# Editing a minibinder against a Fusobacteriota protein adenylyltransferase

The target was a protein adenylyltransferase from Fusobacteriota.

Target sequence: MPLMNTKDYTTVDKIYCYENTDILKNKLGLKNKLGLKNKEELEKAERYITKLRQMDLEKIPIDGNFDLRHLKKIHKKLFHDIYYFAGESREVEISKKGSQFCYIRFLESQGNEILNKIASEDYYKNLTKEEFIEKIAILTGDLIHLHPFREGNGRTIREFIRELCLLAGYEIDYSKSLTSERLDAEILAYNCNYKKLISLLDIEIEKI

Starting binder: DDDDDDDDDDDDDDDDDDDKDDKDDKKGSGASVKTLEQLFDQLDKATEAGDEEAIQKFLDKINELLAKLNAEEDDD

This is the structural model for those sequences.
């Protein structure tokens, strides 16, 4: 079951969605007048606008300490043109078929527990590539489970990882792996089986 | 189907001699959103064509339009 980069959540909510739809409330005025068309247009807008904002982050990454605030700043940068909730933790419980994400009452404490380790471990600097990849795989699985935003978790987590790689002296190229293989690896990592994700990261990550 | 509206913001005709040209007769945010949708469709076409110059041109236009929309949100 894919956990990232899909909008197939099992819950339609009234806080984030337009009434009687599964279309996220947005700054672009894409409402459910024609249903599927507006949802498709929102998905297209996300693809191109977040690509534009990702290019901004490639030039000037977020200046931060890789804590929960840093993760939220990335989300804000990627999505502030599209969603009112950009940069904010979700206020609803969410799940994808077969996988429950962190309960909202624990988002802050679990996010801090996961992410504050990064600074305390000196941002994973001075590790061998193998050691670094193991840290990244575990972190990725933890962030997948945390799933702190109503939407945009996948893009945000990948950018967070990219920025951490750069700080530690690595580059990551996500295009070196098939999307289907990455989704399978993410499901396994959600269940604390990191073997496949580690093998993908070994291909995707290179020392600068 | 990817270009269903008139081209009311064509850049190659931006050289009109109207000095007050389109600065104060633009419609509200609804027209800007419609223009944004047209730019996405043009990006799809440019991407399929491998036309990197067109891709960058439309990305730049999108960035300018987003800046305008974001400024209106902050004031409203």
């Amino acid at each position: 079951m894919p956990l990232m980069n899909t909008k197939d959540y099992t819950t339609v909510d009234k806080i984030y969605c337009y009434e009687n739809t599964d279309i996220l409330k947005n700054k672009l005025g894409l409402k459910n007048k024609l249903g599927l068309k507006n949802k498709e247009e929102l998905e297209k807008a996300e693809r191109y606008i977040t690509k534009l904002r990702q290019m901004d982050l490639e030039k000037i990454p977020i200046d931060g300490n890789f804590d929960l605030r840093h993760l939220k700043k990335i989300h804000k940068k990627l999505f502030h043109d599209i969603y009112y909730f950009a940069g904010e933790s979700r206020e609803v419980e969410i799940s994808k078929k077969g996988s429950q994400f962190c309960y909202i009452r624990f988002l802050e404490s679990q996010g801090n527990e996961i992410l504050n380790k990064i600074a305390s471990e000196d941002y994973y600097k001075n590790l061998t590539k193998e050691e670094f990849i193991e840290k990244i795989a575990i972190l990725t699985g933890d962030l997948i489970h945390l799933h702190p935003f109503r939407e945009g978790n996948g893009r945000t987590i990948r950018e967070f990882i990219r920025e951490l790689c750069l700080l530690a002296g690595y580059e990551i190229d996500y295009s070196k792996s098939l999307t289907s293989e990455r989704l399978d690896a993410e499901i396994l990592a959600y269940n604390c089986n990191y073997k496949k994700l580690i093998s993908l990261l070994d291909i995707e990550i290179e020392k600068i | 189907d990817d270009d269903d509206d008139d081209d009311d913001d064509d850049d190659d005709d931006d050289d009109d001699d109207d000095d007050k040209d389109d600065k104060d007769d633009k419609k509200g945010s609804g027209a800007s959103v419609k223009t944004l949708e047209q730019l996405f469709d043009q990006l799809d076409k440019a991407t399929e064509a491998g036309d990197e110059e067109a891709i960058q041109k439309f990305l730049d236009k999108i960035n300018e339009l987003l800046a305008k929309l974001n400024a209106e949100e902050d004031d409203d």

All structures and binding changes here were computational predictions, not lab measurements.

## L43K

Predicted affinity after L43K was sharply reduced. Leu43, in the binder's first helix, had rested against target Tyr48, whereas the lysine mutant could not be docked reliably. A charge probably made a poor substitute for a nonpolar surface beside that ring.

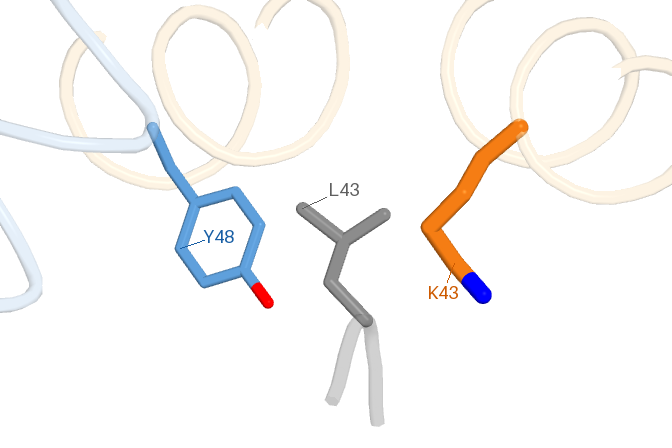
L43K by target Tyr48, overlaid on the earlier pose, with the old side chain gray, the new one orange and the target blue. The close-ups each come from a single predicted structure, whose polar contacts are dashed; only those that persist from model to model count as bonds in the text.

## N70K and E73L

The N70K/E73L mutant showed far poorer predicted binding. In the binder's second helix, Asn70 had hydrogen-bonded to target Asp81, and Glu73 had formed a salt bridge with target Lys27. No dependable pose emerged, so it was unclear whether either edit or both did the damage.

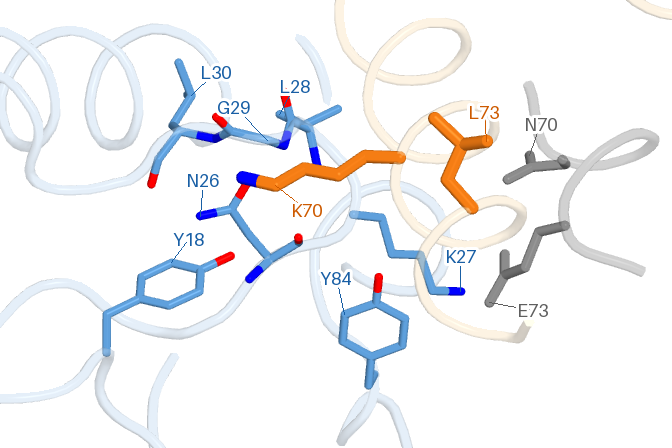
N70K and E73L overlaid on the earlier pose, near target Lys27, Leu28 and Tyr84.

## T47I

The computed consequence of T47I was weakened binding. Thr47, in the first helix, had grazed target Tyr48. Isoleucine held no lasting contact, and the binder docked differently. Extra hydrophobicity alone was apparently not enough here.

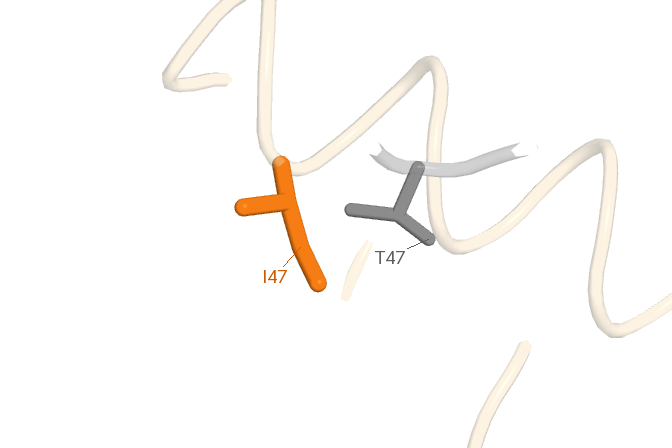
T47I with the old binder overlaid on the new pose and no target residue close enough to draw.

## L43Y

Introduced into this binder, L43Y was a setback for predicted binding. The binder took up another pose, in which Tyr43 only brushed target Met55 and leucine's contact with target Tyr48 was gone. With lysine also faring badly, this position seemed to prefer a compact, nonpolar side chain.

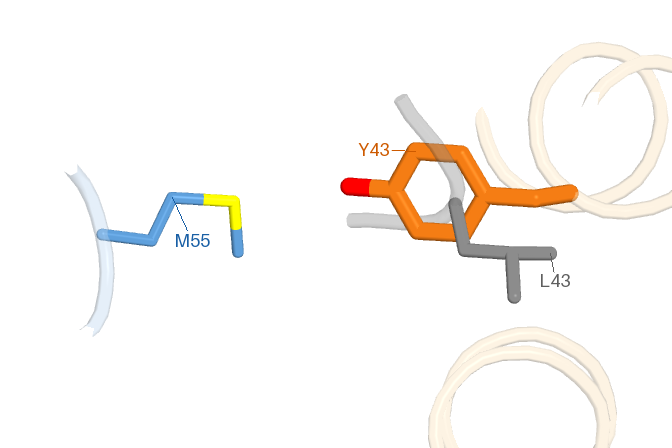
L43Y near target Met55, with the old binder overlaid on the new pose.

## L36F and L66R

The L36F/L66R mutant was predicted to bind far less avidly than the incumbent. Binder Leu36, in the first helix, had skimmed target Leu28, while Leu66, in the second, had lain against target Ile49 and Asp81. The mutant's placement was too uncertain to read. Arginine might have been awkward beside Ile49, but the added bulk at 36 could also have been responsible.

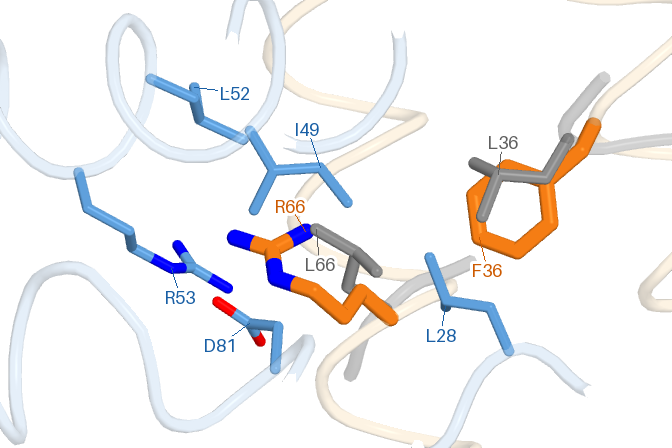
L36F and L66R overlaid on the earlier pose, with target Leu28, Ile49, Leu52, Arg53 and Asp81.

## V33Y and L59M

With V33Y and L59M in the binder, the complex was expected to be less stable. Val33, in the first helix, had lightly touched target Leu28; tyrosine met target Glu41 and Ala45 instead. Leu59, in the second helix, had grazed target Leu52 and Met55; methionine settled against Leu52. These firmer contacts belonged to a different docking arrangement, so they need not have added to the original interface.

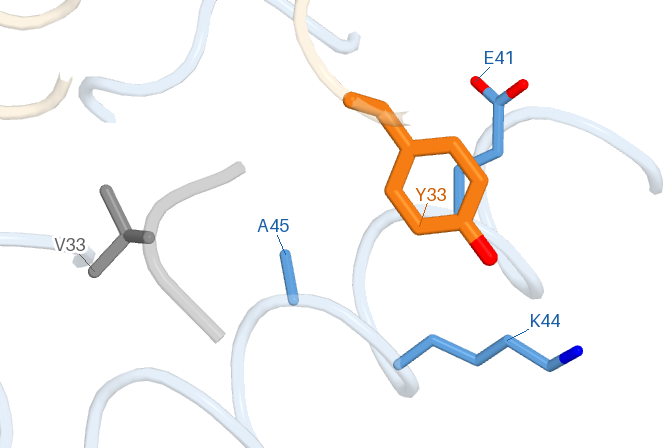
V33Y near target Glu41, Lys44 and Ala45, with the old binder overlaid on the new pose.

## G30Q and T47F

Predicted affinity after G30Q and T47F was improved, and this mutant became the incumbent. Where threonine had only skimmed target Tyr48, Phe47 lay against both Tyr48 and Lys51. The pose shifted, bringing binder Leu59 against target Met55. An aromatic ring plausibly offered reach and a broad face that isoleucine had lacked.

Position 30, in the first helix, made no persistent target contact before or after. Glutamine generally suits a helix better than glycine, however, so the credit could not go to Phe47 alone.

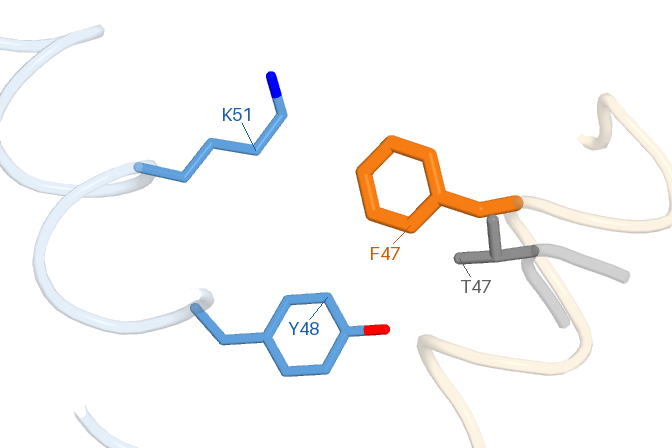
T47F beside target Tyr48 and Lys51.

## D3Q

The D3Q mutant showed essentially unchanged predicted binding and was not kept. Neither side chain, in the binder's acidic N-terminal loop, held on to the target. The pose moved and binder Asp44 lost its backbone hydrogen bond to target Tyr48, suggesting that this bond was dispensable.

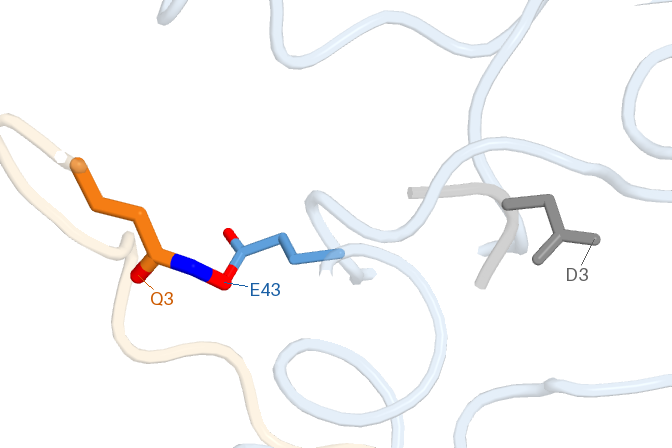
D3Q and target Glu43, with the old binder overlaid on the new pose.

## F40L and N63A

The modelled consequence of F40L with N63A was weakened binding. Phe40, in the first helix, had spanned target Lys44, Ala45, Tyr48 and Ile49; the smaller leucine no longer reached Ile49. In the second helix, Ala63 kept asparagine's contact with target Leu52 but could not hydrogen-bond to target Arg53.

As the pose shifted, Asp44's backbone bond went too, while binder Val33 and Leu36 gained contact with target Gly29 and Leu28, respectively. Those gains apparently did not offset the losses, though neither edit was tested alone.

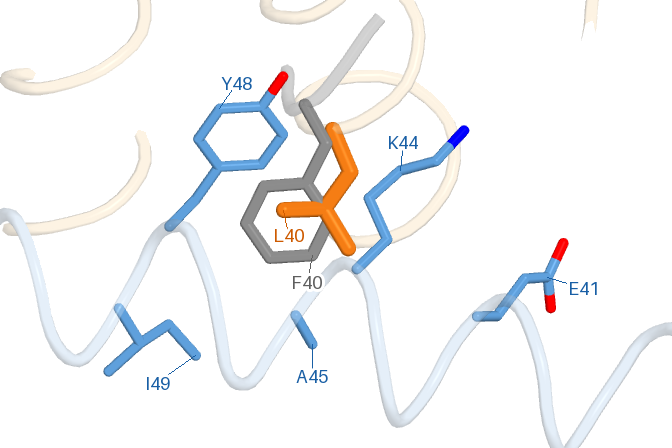
F40L among target Glu41, Lys44, Ala45, Tyr48 and Ile49.

## D3K and E73A

Together, D3K and E73A were a setback for predicted binding. Binder position 3 stayed unengaged. Glu73 had no stable contact in the incumbent, whereas alanine touched target Lys27. The shifted binder lost Asp44's backbone bond and Leu59's contact with target Leu52. Looser nonpolar packing or the removal of negative charge near Lys27 might have mattered, but the contacts did not settle the cause.

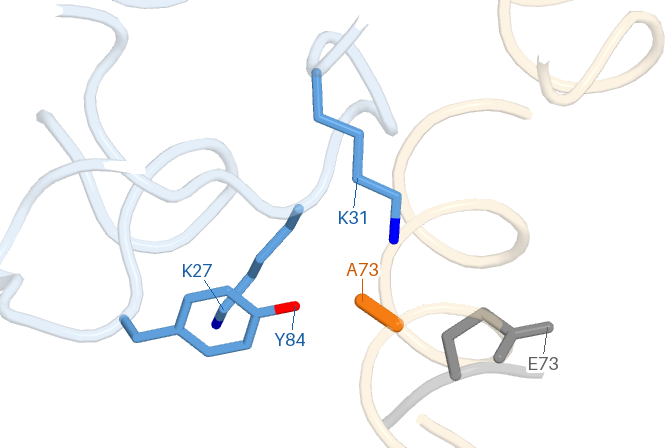
E73A near target Lys27, Lys31 and Tyr84.

## S29Y and D44E

The S29Y/D44E mutant was predicted to bind less avidly than the incumbent. Both edits lay in the first helix, and the pose shifted. Tyr29 added a hydrogen bond to the backbone of target Lys27, which serine had not engaged. Asp44 had formed salt bridges with target Lys44 and Arg47 and hydrogen bonds with target Tyr48. Glutamate kept only the Lys44 bridge and its packing against Tyr48. Its extra methylene may have misplaced the carboxylate, although Tyr29 could not be ruled out.

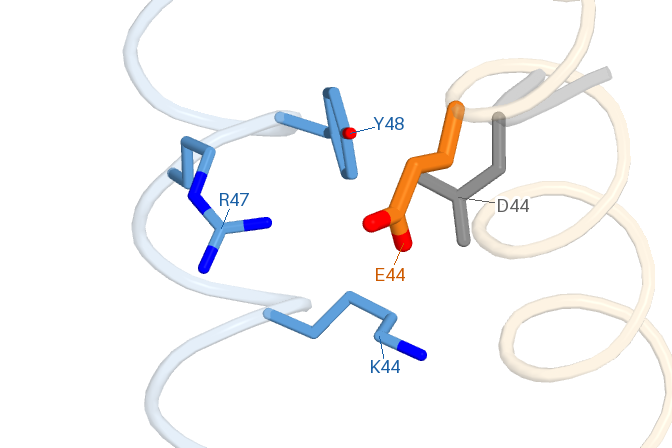
D44E beside target Lys44, Arg47 and Tyr48.

## L59F

Once the binder acquired L59F, the complex was expected to be more stable, and this mutant took over as the incumbent. Leucine had contacted target Leu52 and Met55; phenylalanine kept both and extended to target Tyr48 and Lys51. The pose adjusted, costing binder Asp44 its salt bridge with target Arg47. Broader coverage of this largely nonpolar patch appeared to outweigh that loss.

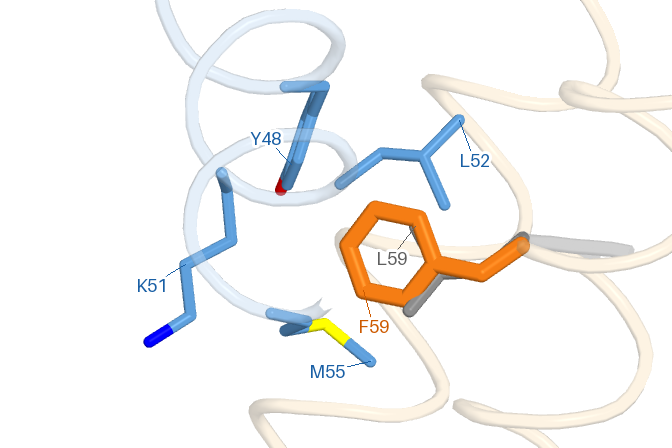
L59F against target Tyr48, Lys51, Leu52 and Met55.

## L43Y in the Phe47/Phe59 background

Predicted affinity after L43Y was greatly reduced this time. Binder Leu43 had still been resting on target Tyr48, and the mutant yielded no trustworthy pose. With binder Phe47 and Phe59 now gathered around Tyr48, there may have been even less room for tyrosine.

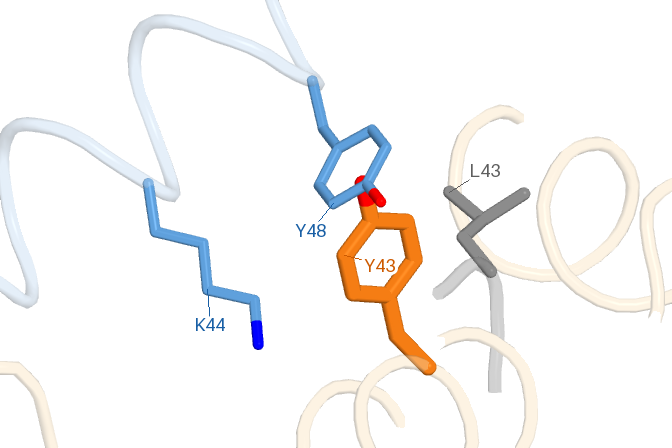
L43Y overlaid on the earlier pose, near target Lys44 and Tyr48.

## D9N

The D9N mutant showed about the same predicted binding, so the incumbent stayed. Neither residue made lasting target contact from the binder's N-terminal loop, consistent with this charge mattering little.

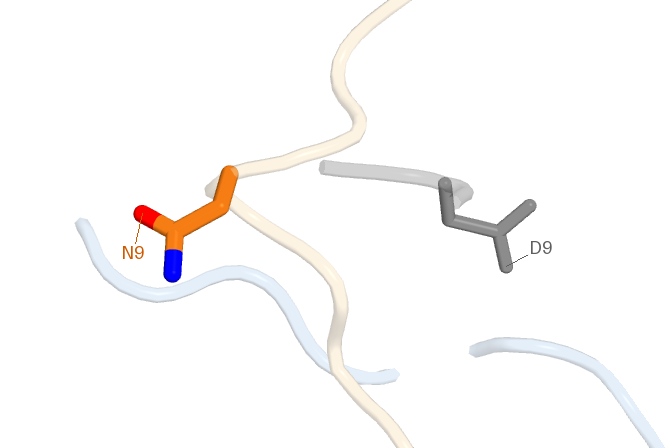
D9N with the old binder overlaid on the new pose and no target residue close enough to draw.

## S29H and E37L

The computed consequence of S29H with E37L was strengthened binding, and both edits were kept. Unlike serine, His29 hydrogen-bonded to the backbone of target Lys27 and leaned on target Leu28. Further along the first helix, Glu37 had sat close to the like charge of target Glu41; leucine lay against that residue instead. Binder Leu36 also closed onto Leu28. Relieved repulsion and new loop contacts could both have helped, and their shares were not separated.

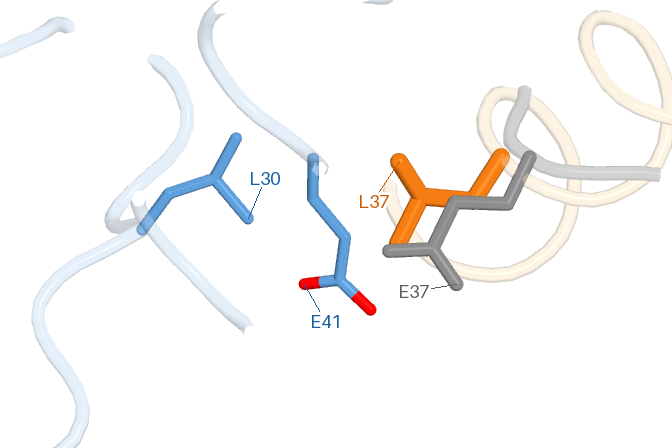
E37L near target Leu30 and Glu41.

## The resulting design

The best design carried S29H, G30Q, E37L, T47F and L59F. It was predicted to bind far better than the starting binder, with a confidently modelled interface.

Final binder: DDDDDDDDDDDDDDDDDDDKDDKDDKKGHQASVKTLLQLFDQLDKAFEAGDEEAIQKFFDKINELLAKLNAEEDDD

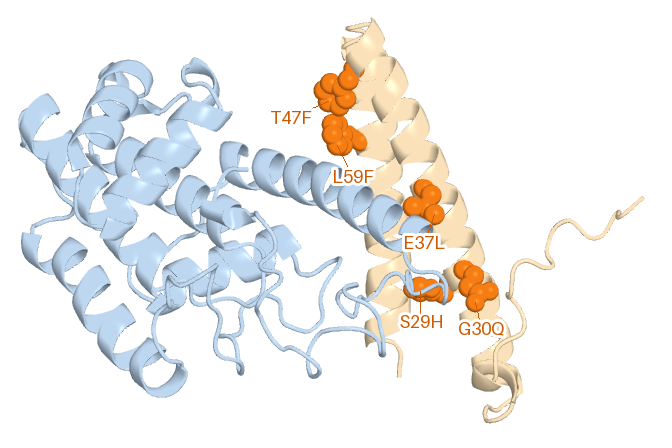
The final complex, with the target pale blue, the binder pale orange and the side chains that differ from the start as orange spheres.

## What the predictions favored

The predictions favored nonpolar coverage of the target helix around Tyr48, Ile49, Lys51, Leu52 and Met55. Binder Phe40, Leu43, Phe47, Phe59 and Leu66 supplied it. Single edits gave the clearest support to phenylalanine at 59 and leucine at 43.

Polar partners surrounded that patch: binder Asp41 and Asp44 for target Lys44, Asn63 for Arg53, Asn70 for Asp81, and Glu73 for Lys27. Binder His29, Val33 and Leu36 covered target Leu28, and uncharged Leu37 met target Glu41. Support for these choices came from contacts and paired edits, so it was less direct.

The predictions argued against lysine or tyrosine at binder position 43 and isoleucine at 47. More tentatively, they disfavored shrinking Phe40, lengthening Asp44, putting positive charges at 66 or 70, or leaving an acid facing target Glu41. Neutralizing single charges in the binder's N-terminal loop made little predicted difference.